Mutating an antibody Fv against a bacterial cupin

The target was a bacterial cupin: MSGPLAAQEAKVTELLSKDLTNLPGKEGLMITVEYPPGSSDPIHRHKAHAFVYVLEGSVVMQVRGGKQVTLTPGQTFYEGPDDVHVVGRNASGTKPAKFVVFLVKDKGAPVVVPAQ

The starting antibody Fv, with its heavy and light chains each numbered sequentially, was: VH: QVQLQQPGAELVKPGASVKLSCKASGYTSTFQAIHWVKQRPGRGLEWIGRISLNLGKTAYNEKFKSKATLQVDKPSSTAYMQLSSLTSEDSAVYYCARNNGFYVNTFDYWGQGTTLTVSS VL: QAVVTQESALTTSPGETVTLTCRSSTGAVTEDNYANWVQEKPDHLFTGLIGGTSYRIPGVPARFSGSLIGDKAALTITGGQTEDEAIYFCALFINGVWVFGGGTKLTVL

Computed backbone of the complex, before any changes:
Amino acid sequence: MSGPLAAQEAKVTELLSKDLTNLPGKEGLMITVEYPPGSSDPIHRHKAHAFVYVLEGSVVMQVRGGKQVTLTPGQTFYEGPDDVHVVGRNASGTKPAKFVVFLVKDKGAPVVVPAQ
Amino acid sequence: QVQLQQPGAELVKPGASVKLSCKASGYTSTFQAIHWVKQRPGRGLEWIGRISLNLGKTAYNEKFKSKATLQVDKPSSTAYMQLSSLTSEDSAVYYCARNNGFYVNTFDYWGQGTTLTVSS
Amino acid sequence: QAVVTQESALTTSPGETVTLTCRSSTGAVTEDNYANWVQEKPDHLFTGLIGGTSYRIPGVPARFSGSLIGDKAALTITGGQTEDEAIYFCALFINGVWVFGGGTKLTVL
Repeated sequence: MSGPLAAQEAKVTELLSKDLTNLPGKEGLMITVEYPPGSSDPIHRHKAHAFVYVLEGSVVMQVRGGKQVTLTPGQTFYEGPDDVHVVGRNASGTKPAKFVVFLVKDKGAPVVVPAQ
Repeated sequence: QVQLQQPGAELVKPGASVKLSCKASGYTSTFQAIHWVKQRPGRGLEWIGRISLNLGKTAYNEKFKSKATLQVDKPSSTAYMQLSSLTSEDSAVYYCARNNGFYVNTFDYWGQGTTLTVSS
Repeated sequence: QAVVTQESALTTSPGETVTLTCRSSTGAVTEDNYANWVQEKPDHLFTGLIGGTSYRIPGVPARFSGSLIGDKAALTITGGQTEDEAIYFCALFINGVWVFGGGTKLTVL
């Protein structure tokens, strides 16, 4: 798959997963997400507390009812278990963006749940 | 296409150990994990546990914690289940199945199963 | 210890709609049990159909759908076909453990 008209999905890489023994039934999950140029996420939610830290490039993020923000390296974003992520996209049509996410979630719960 | 390859049969003696393999191929996504499931005639399906292919993180059914040890070889995308101190109760068909934990928790693709016979 | 219960057997006819159910001994089945439905055909041929209550696994015919009905998970086969004759297992994620039901033998006459 190569070419300016081809859409590419975000690349998600699992870095670390641990049971949180002082929080029964919970696990911590750390991932990286790389947005190809021009990519965007479908609307989704996490059954989790999700903490975002931007590593490279620039991303646009918004939860329903919140402000849309553009984030650059070193900046953060938070999504709670009841939030709906309505905008998640690369701000650039030409350069990739990358961020790390740390999630606190129920053991065995999926990372992403589709939403409307 | 995702495929899970298992050897068809293993014959072992009581008291021994055996290591069953499950080679995953055709994978391109993240958060791949392998379930292990036991089937005996007339006794349905029992979940043994799950192991992450990328991190090797395990979860076990308590019933099987002292019987089964799950391992993964990341370079070959091969999951292993070691069964110890074998008895006739361990004679069964053992399946591996894929769990996709990113979007849903699934048993979507299954191996053909390994028939383990523990003979006295 | 959780027990997952399914009908032992059901009979249907080609073209008819049939619904299989899956009950938990621990209470109502919810989305957090991630109900899965798996088909077993002769010679131990297992195929996943549904995960996460209603997510149809890619390649599974559209006649298969999953839902919650009352306190149970359900697999509905709309317009059943003769090749749907099989044993159907549900699995529920309960307190960190997957628990399989006993399976429903579906006969298509």

All structures and effects described here come from a computer model's assessment of the interface, not from measurement.

The first design carried light Tyr34→Met, which was predicted to diminish binding. In CDR-L1, the tyrosine had rested against Ala109 and Pro110 in a target loop, whereas methionine reached only Pro110. Heavy Leu55 also lost touch with target Ser17. In this pose, a broad ring probably covers the small nonpolar patch better than a flexible chain. The starting design was retained.

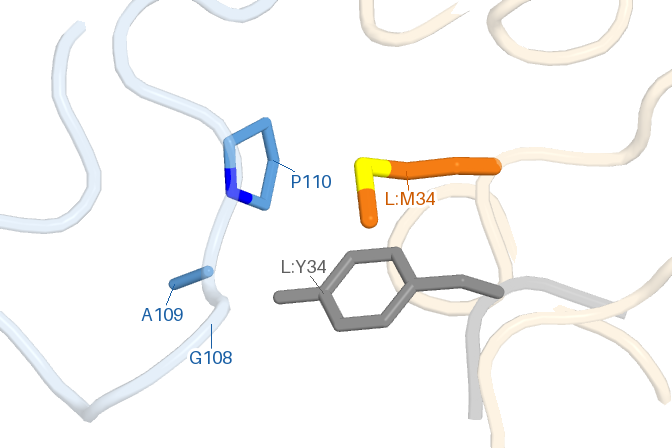
Light Tyr34→Met is shown with the old side chain in gray, the new one in orange, and target Gly108, Ala109 and Pro110 in blue. The close-ups each come from a single predicted structure, whose polar contacts are dashed; the description keeps to bonds found in a majority of the models.

Heavy Lys57→Val + light Tyr34→Lys made a far poorer predicted binder and was dropped. The CDR-H2 lysine had formed salt bridges with target Asp19 and Glu27, hydrogen-bonded to Ser17, and lain along Ser17 and Lys18. Valine offers neither charge nor a side-chain hydrogen bond, while lysine at light 34 introduces charge where a ring had met nonpolar residues. Either could have hurt, but the variant could not be placed reliably on the target, so its contacts are unknown.

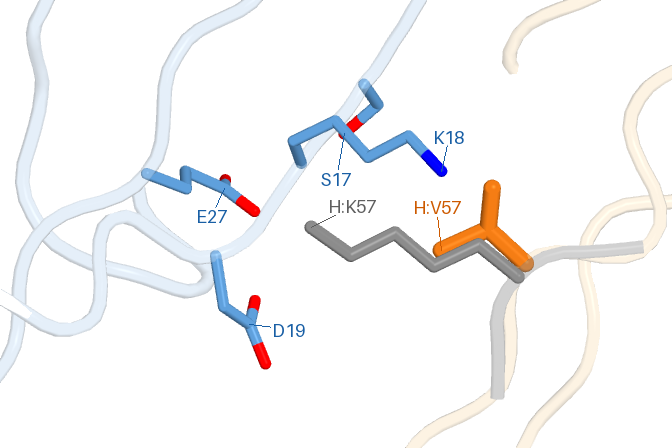
Heavy Lys57→Val is laid onto the earlier design's pose, beside target Ser17, Lys18, Asp19 and Glu27.

With heavy Leu55→Val + light Tyr34→Arg, predicted binding was reduced. The CDR-H2 leucine had stretched along the target strand from Glu14 to Ser17, and the shorter valine met only Glu14. Arginine hydrogen-bonded to the backbone of target Lys107 and Gly108 and still touched Ala109, but it gave up Pro110, and light Phe93 came away from target Gly108. The new polar contacts apparently did not repay the lost packing, and neither mutation was kept.

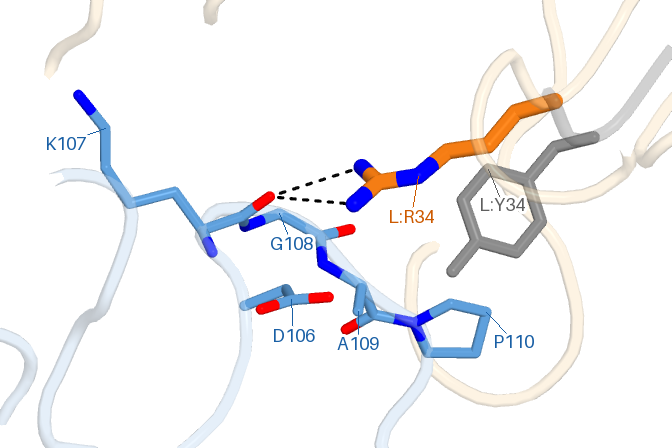
Light Tyr34→Arg appears with the target stretch from Asp106 to Pro110.

Heavy Phe31→Pro + heavy Val104→Ile left predicted binding essentially unchanged. In CDR-H1, proline preserved the phenylalanine's contacts with target Val12 and Glu14 but not those with Leu29, Ile31 and Val111, and heavy Leu55 lost target Leu15 and Ser17. In CDR-H3, valine had only grazed target Pro110, while isoleucine settled against Pro114. That gain may have offset the losses, or the lost contacts may have mattered little. The pair was set aside.

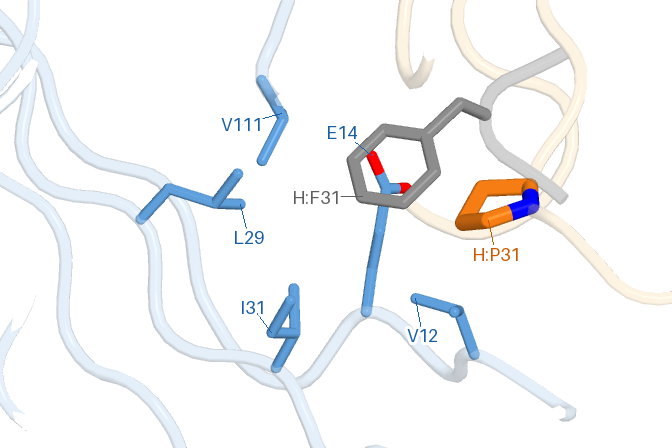
Heavy Phe31→Pro is drawn among target Val12, Glu14, Leu29, Ile31 and Val111.

The predicted effect of heavy Asn105→Val + light Tyr34→Leu was roughly neutral, although the pose shifted. Heavy 105, in CDR-H3, exchanged a hydrogen bond to the backbone of target Gly108 for contact with Pro110, and light 34 now met target Pro110 and Val113 rather than Ala109 and Pro110. Heavy Phe102 reached target Ile31, and heavy Tyr103 hydrogen-bonded to target Asp41, but heavy Gly101 and Phe102 lost their backbone hydrogen bonds to target Val111. This looked like an even trade, and it was not adopted.

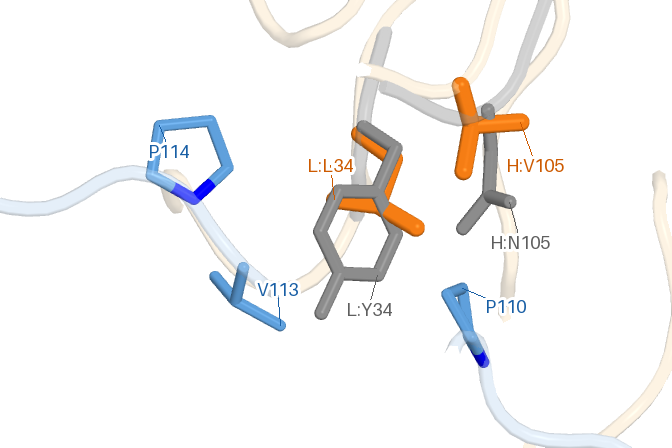
Light Tyr34→Leu + heavy Asn105→Val is shown near target Pro110, Val113 and Pro114, with the old binder laid onto the new pose.

Heavy Gly101→Lys + light Phe93→Asp was predicted to bind about as well as the starting design. The CDR-H3 lysine formed a salt bridge with target Glu14 in place of glycine's backbone hydrogen bond to target Val111. In CDR-L3, aspartate merely brushed target Lys107 and Gly108, where phenylalanine had leaned on Gly108. Heavy Tyr103 also picked up target Pro114. Gains and losses plausibly cancelled, and the start remained the best design so far.

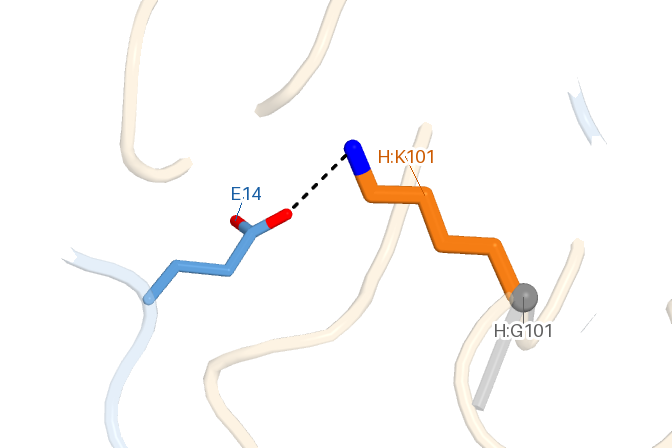
Heavy Gly101→Lys is pictured next to target Glu14.

Heavy Ser29→Lys + heavy Phe102→Tyr + heavy Thr106→Ala was predicted to boost binding. Like the phenylalanine before it, the CDR-H3 tyrosine sat against target Val12, Val111 and Val112 and made backbone hydrogen bonds with Val111 and Val112. Heavy 29 in CDR-H1 and heavy 106 in CDR-H3 had no lasting target contact before or after. The gains were next door: heavy Tyr103 and Val104 both met target Pro114, and heavy Val104 formed a backbone hydrogen bond with target Val112. CDR-H3 may have seated more closely, though no single mutation can be credited. This became the best design so far.

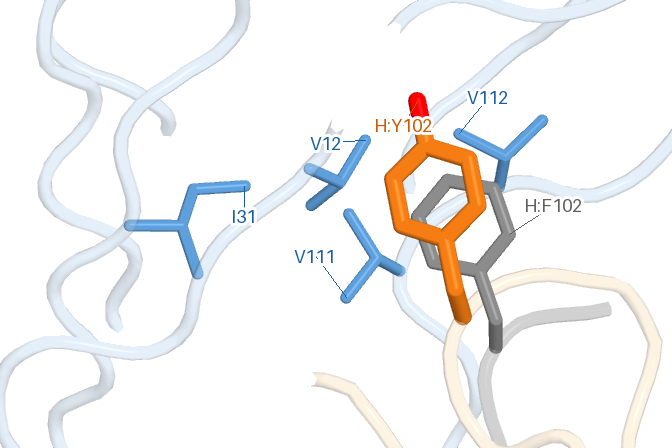
Heavy Phe102→Tyr is seen with target Val12, Ile31, Val111 and Val112.

On that background, light Phe93→Leu improved predicted binding and was carried forward. Leucine lay against target Gly108 just as phenylalanine had, while heavy Ser52 lost a hydrogen bond to target Glu14 and heavy Leu55 slipped off target Ser17. These contacts do not explain the gain, although a smaller nonpolar side chain might fit more easily against the backbone that a glycine leaves exposed.

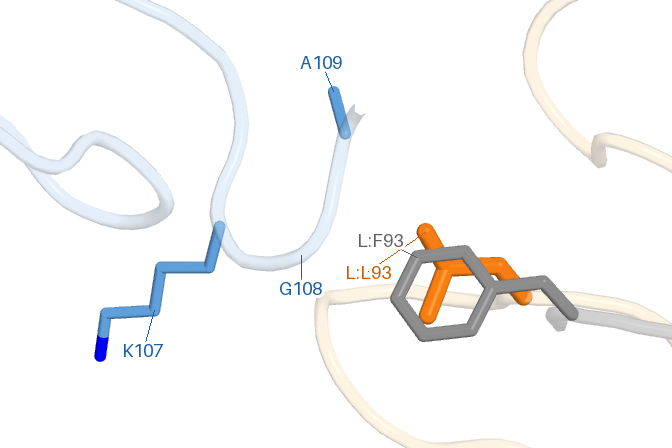
Light Phe93→Leu is shown beside target Lys107, Gly108 and Ala109.

After heavy Tyr27→Val, predicted binding was about the same. Neither side chain at this CDR-H1 position engaged the target consistently, which may be why the swap was tolerated, even though heavy Asn54 lost its hydrogen bond to the backbone of target Glu14. The tyrosine stayed.

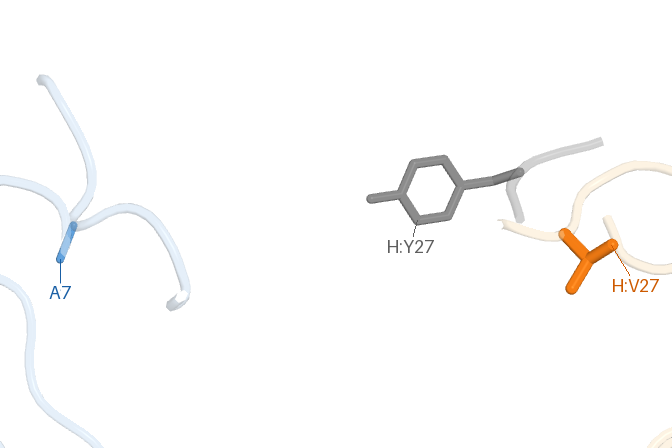
Heavy Tyr27→Val is drawn with target Ala7.

Heavy Lys57→Asn + light Tyr34→Phe + light Leu93→Asn was predicted to bind far worse than the best design so far. Asparagine at heavy 57 still hydrogen-bonded to target Ser17 but, being neutral, could not form the salt bridges to Asp19 and Glu27. Light Phe34 preserved the contacts with target Ala109 and Pro110, whereas light Asn93 only skimmed target Lys107 and Gly108. Heavy Val104 also lost its backbone bond to target Val112. The missing charge and the looser packing at light 93 are the likeliest causes, but their shares cannot be separated. All three mutations were discarded.

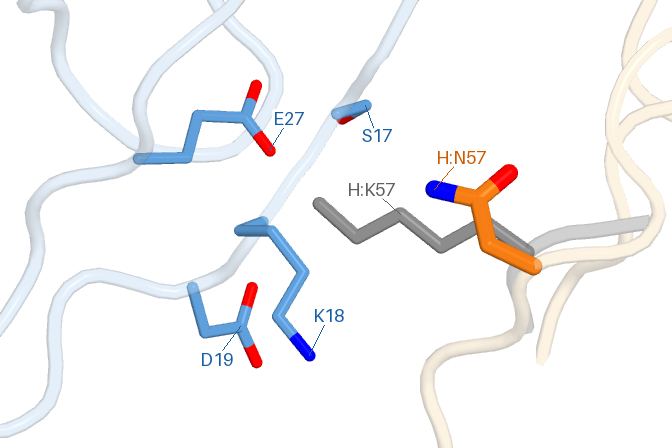
Heavy Lys57→Asn appears alongside target Ser17, Lys18, Asp19 and Glu27.

Heavy Asn99→Asp + light Val97→Leu gave a better predicted binder. Neither position, in CDR-H3 and CDR-L3 respectively, held a stable contact with the target before or after, so the effect was presumably indirect, perhaps through loop shape. Heavy Ser52 regained its hydrogen bond to target Glu14, and heavy Val104 nestled against target Pro110 and Val113 while giving up its backbone bond to Val112. Heavy Phe31 let go of target Leu29 and Ile31. Both mutations joined the best design so far.

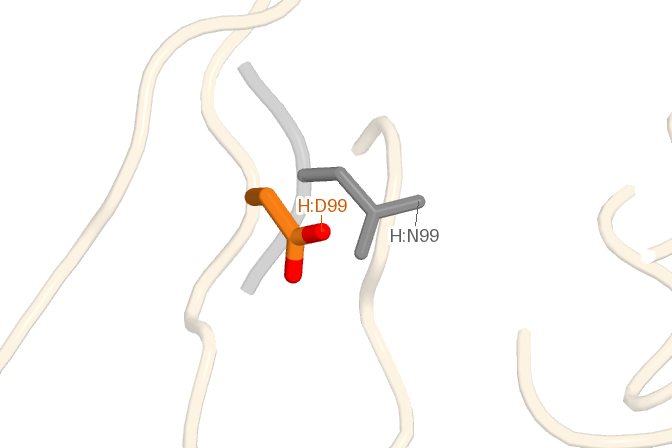
Heavy Asn99→Asp is shown with no target residue near enough to draw.

Light Tyr55→Met made no appreciable difference to predicted binding. The CDR-L2 methionine rested on target Pro114, which tyrosine had scarcely reached. Heavy Tyr103 and Val104 already touched that proline, so further contact may have had little to add. The mutation was not retained.

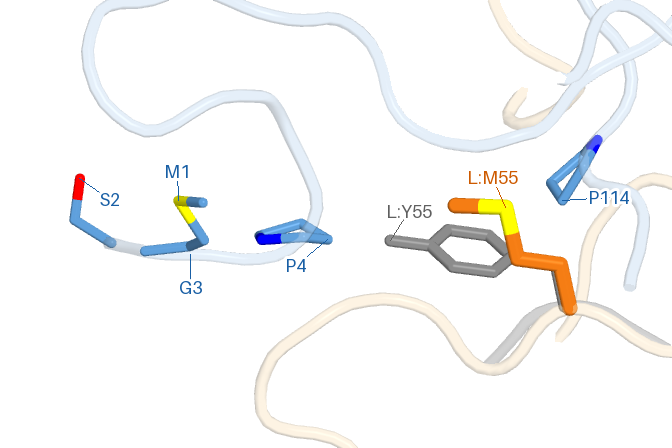
Light Tyr55→Met is pictured with target Pro114 and the stretch from Met1 to Pro4.

For heavy Phe31→Ala + light Tyr34→Phe + light Arg56→Lys, the predicted effect was negative. Alanine kept contact with target Glu14 but lost Val12 and Val111. Light Phe34 again covered target Ala109 and Pro110, and light 56, in CDR-L2, made no persistent contact as either residue. Lost nonpolar packing at heavy 31 is a reasonable explanation, though a cost from removing the light Tyr34 hydroxyl cannot be excluded. The best design so far stood.

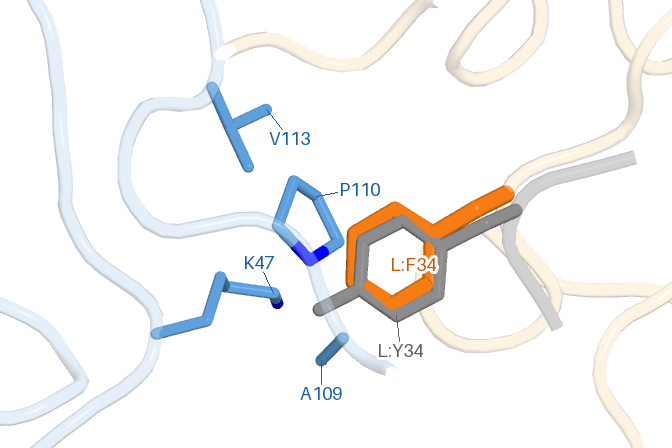
Light Tyr34→Phe is seen among target Lys47, Ala109, Pro110 and Val113.

Light Tyr34→Ile + light Leu93→Asn was predicted to diminish binding sharply. Isoleucine held target Pro110 but not Ala109, and asparagine hardly reached target Gly108, where leucine had covered both Gly108 and Ala109. Loosening both holds on the same loop probably outweighed the new packing of heavy Lys29 against target Lys11 and of light Asp32 against target Lys47. The pair was rejected.

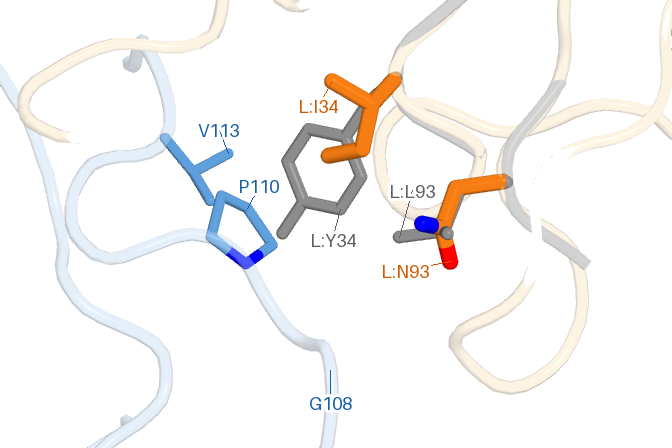
Light Tyr34→Ile + light Leu93→Asn is shown by target Gly108, Pro110 and Val113, with the old binder laid onto the new pose.

The best design overall combined heavy Ser29→Lys + heavy Asn99→Asp + heavy Phe102→Tyr + heavy Thr106→Ala + light Phe93→Leu + light Val97→Leu. It was predicted to bind far better than the start, with a confidently modelled interface.

Its sequence was: VH: QVQLQQPGAELVKPGASVKLSCKASGYTKTFQAIHWVKQRPGRGLEWIGRISLNLGKTAYNEKFKSKATLQVDKPSSTAYMQLSSLTSEDSAVYYCARDNGYYVNAFDYWGQGTTLTVSS VL: QAVVTQESALTTSPGETVTLTCRSSTGAVTEDNYANWVQEKPDHLFTGLIGGTSYRIPGVPARFSGSLIGDKAALTITGGQTEDEAIYFCALLINGLWVFGGGTKLTVL

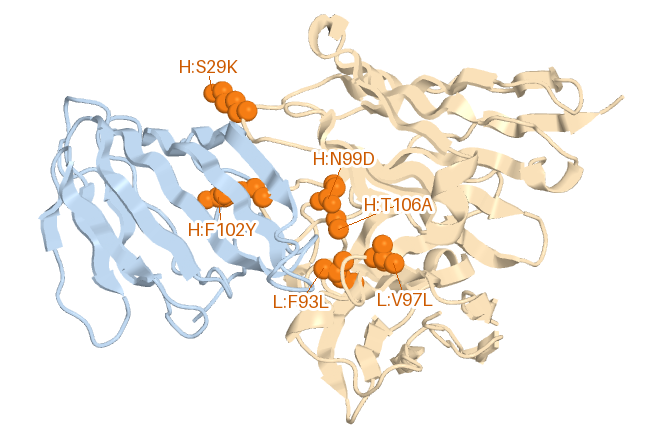
The whole final complex has the target in pale blue, the binder in pale orange, and the side chains that differ from the start as orange spheres.

Against this cupin, the predictions favored a CDR-H3 lying along the nonpolar target stretch from Pro110 to Pro114, with rings at heavy 102 and 103, an aliphatic side chain at heavy 104, and backbone hydrogen bonds to target Val111 and Val112. Along the target strands, they favored a positive charge at heavy 57 facing Asp19 and Glu27, a leucine's reach at heavy 55, and small polar residues at heavy 52 and 54 bonding to Glu14. Heavy 31 seemed to need enough nonpolar surface to meet target Val12, which phenylalanine and proline both supplied.

On the light chain, the preferred arrangement was tyrosine at 34 and leucine at 93 over target Gly108 to Pro110, with light Asp32 paired to target Lys47. No design that replaced light Tyr34 improved predicted binding. The predictions argued against neutralizing heavy 57, cutting heavy 31 to alanine, shortening heavy 55, or trading light Leu93 for asparagine, though each was seen only alongside other mutations. They also suggested looking beyond the contact residues, since the pair at heavy 99 and light 97 helped without any steady hold on the target.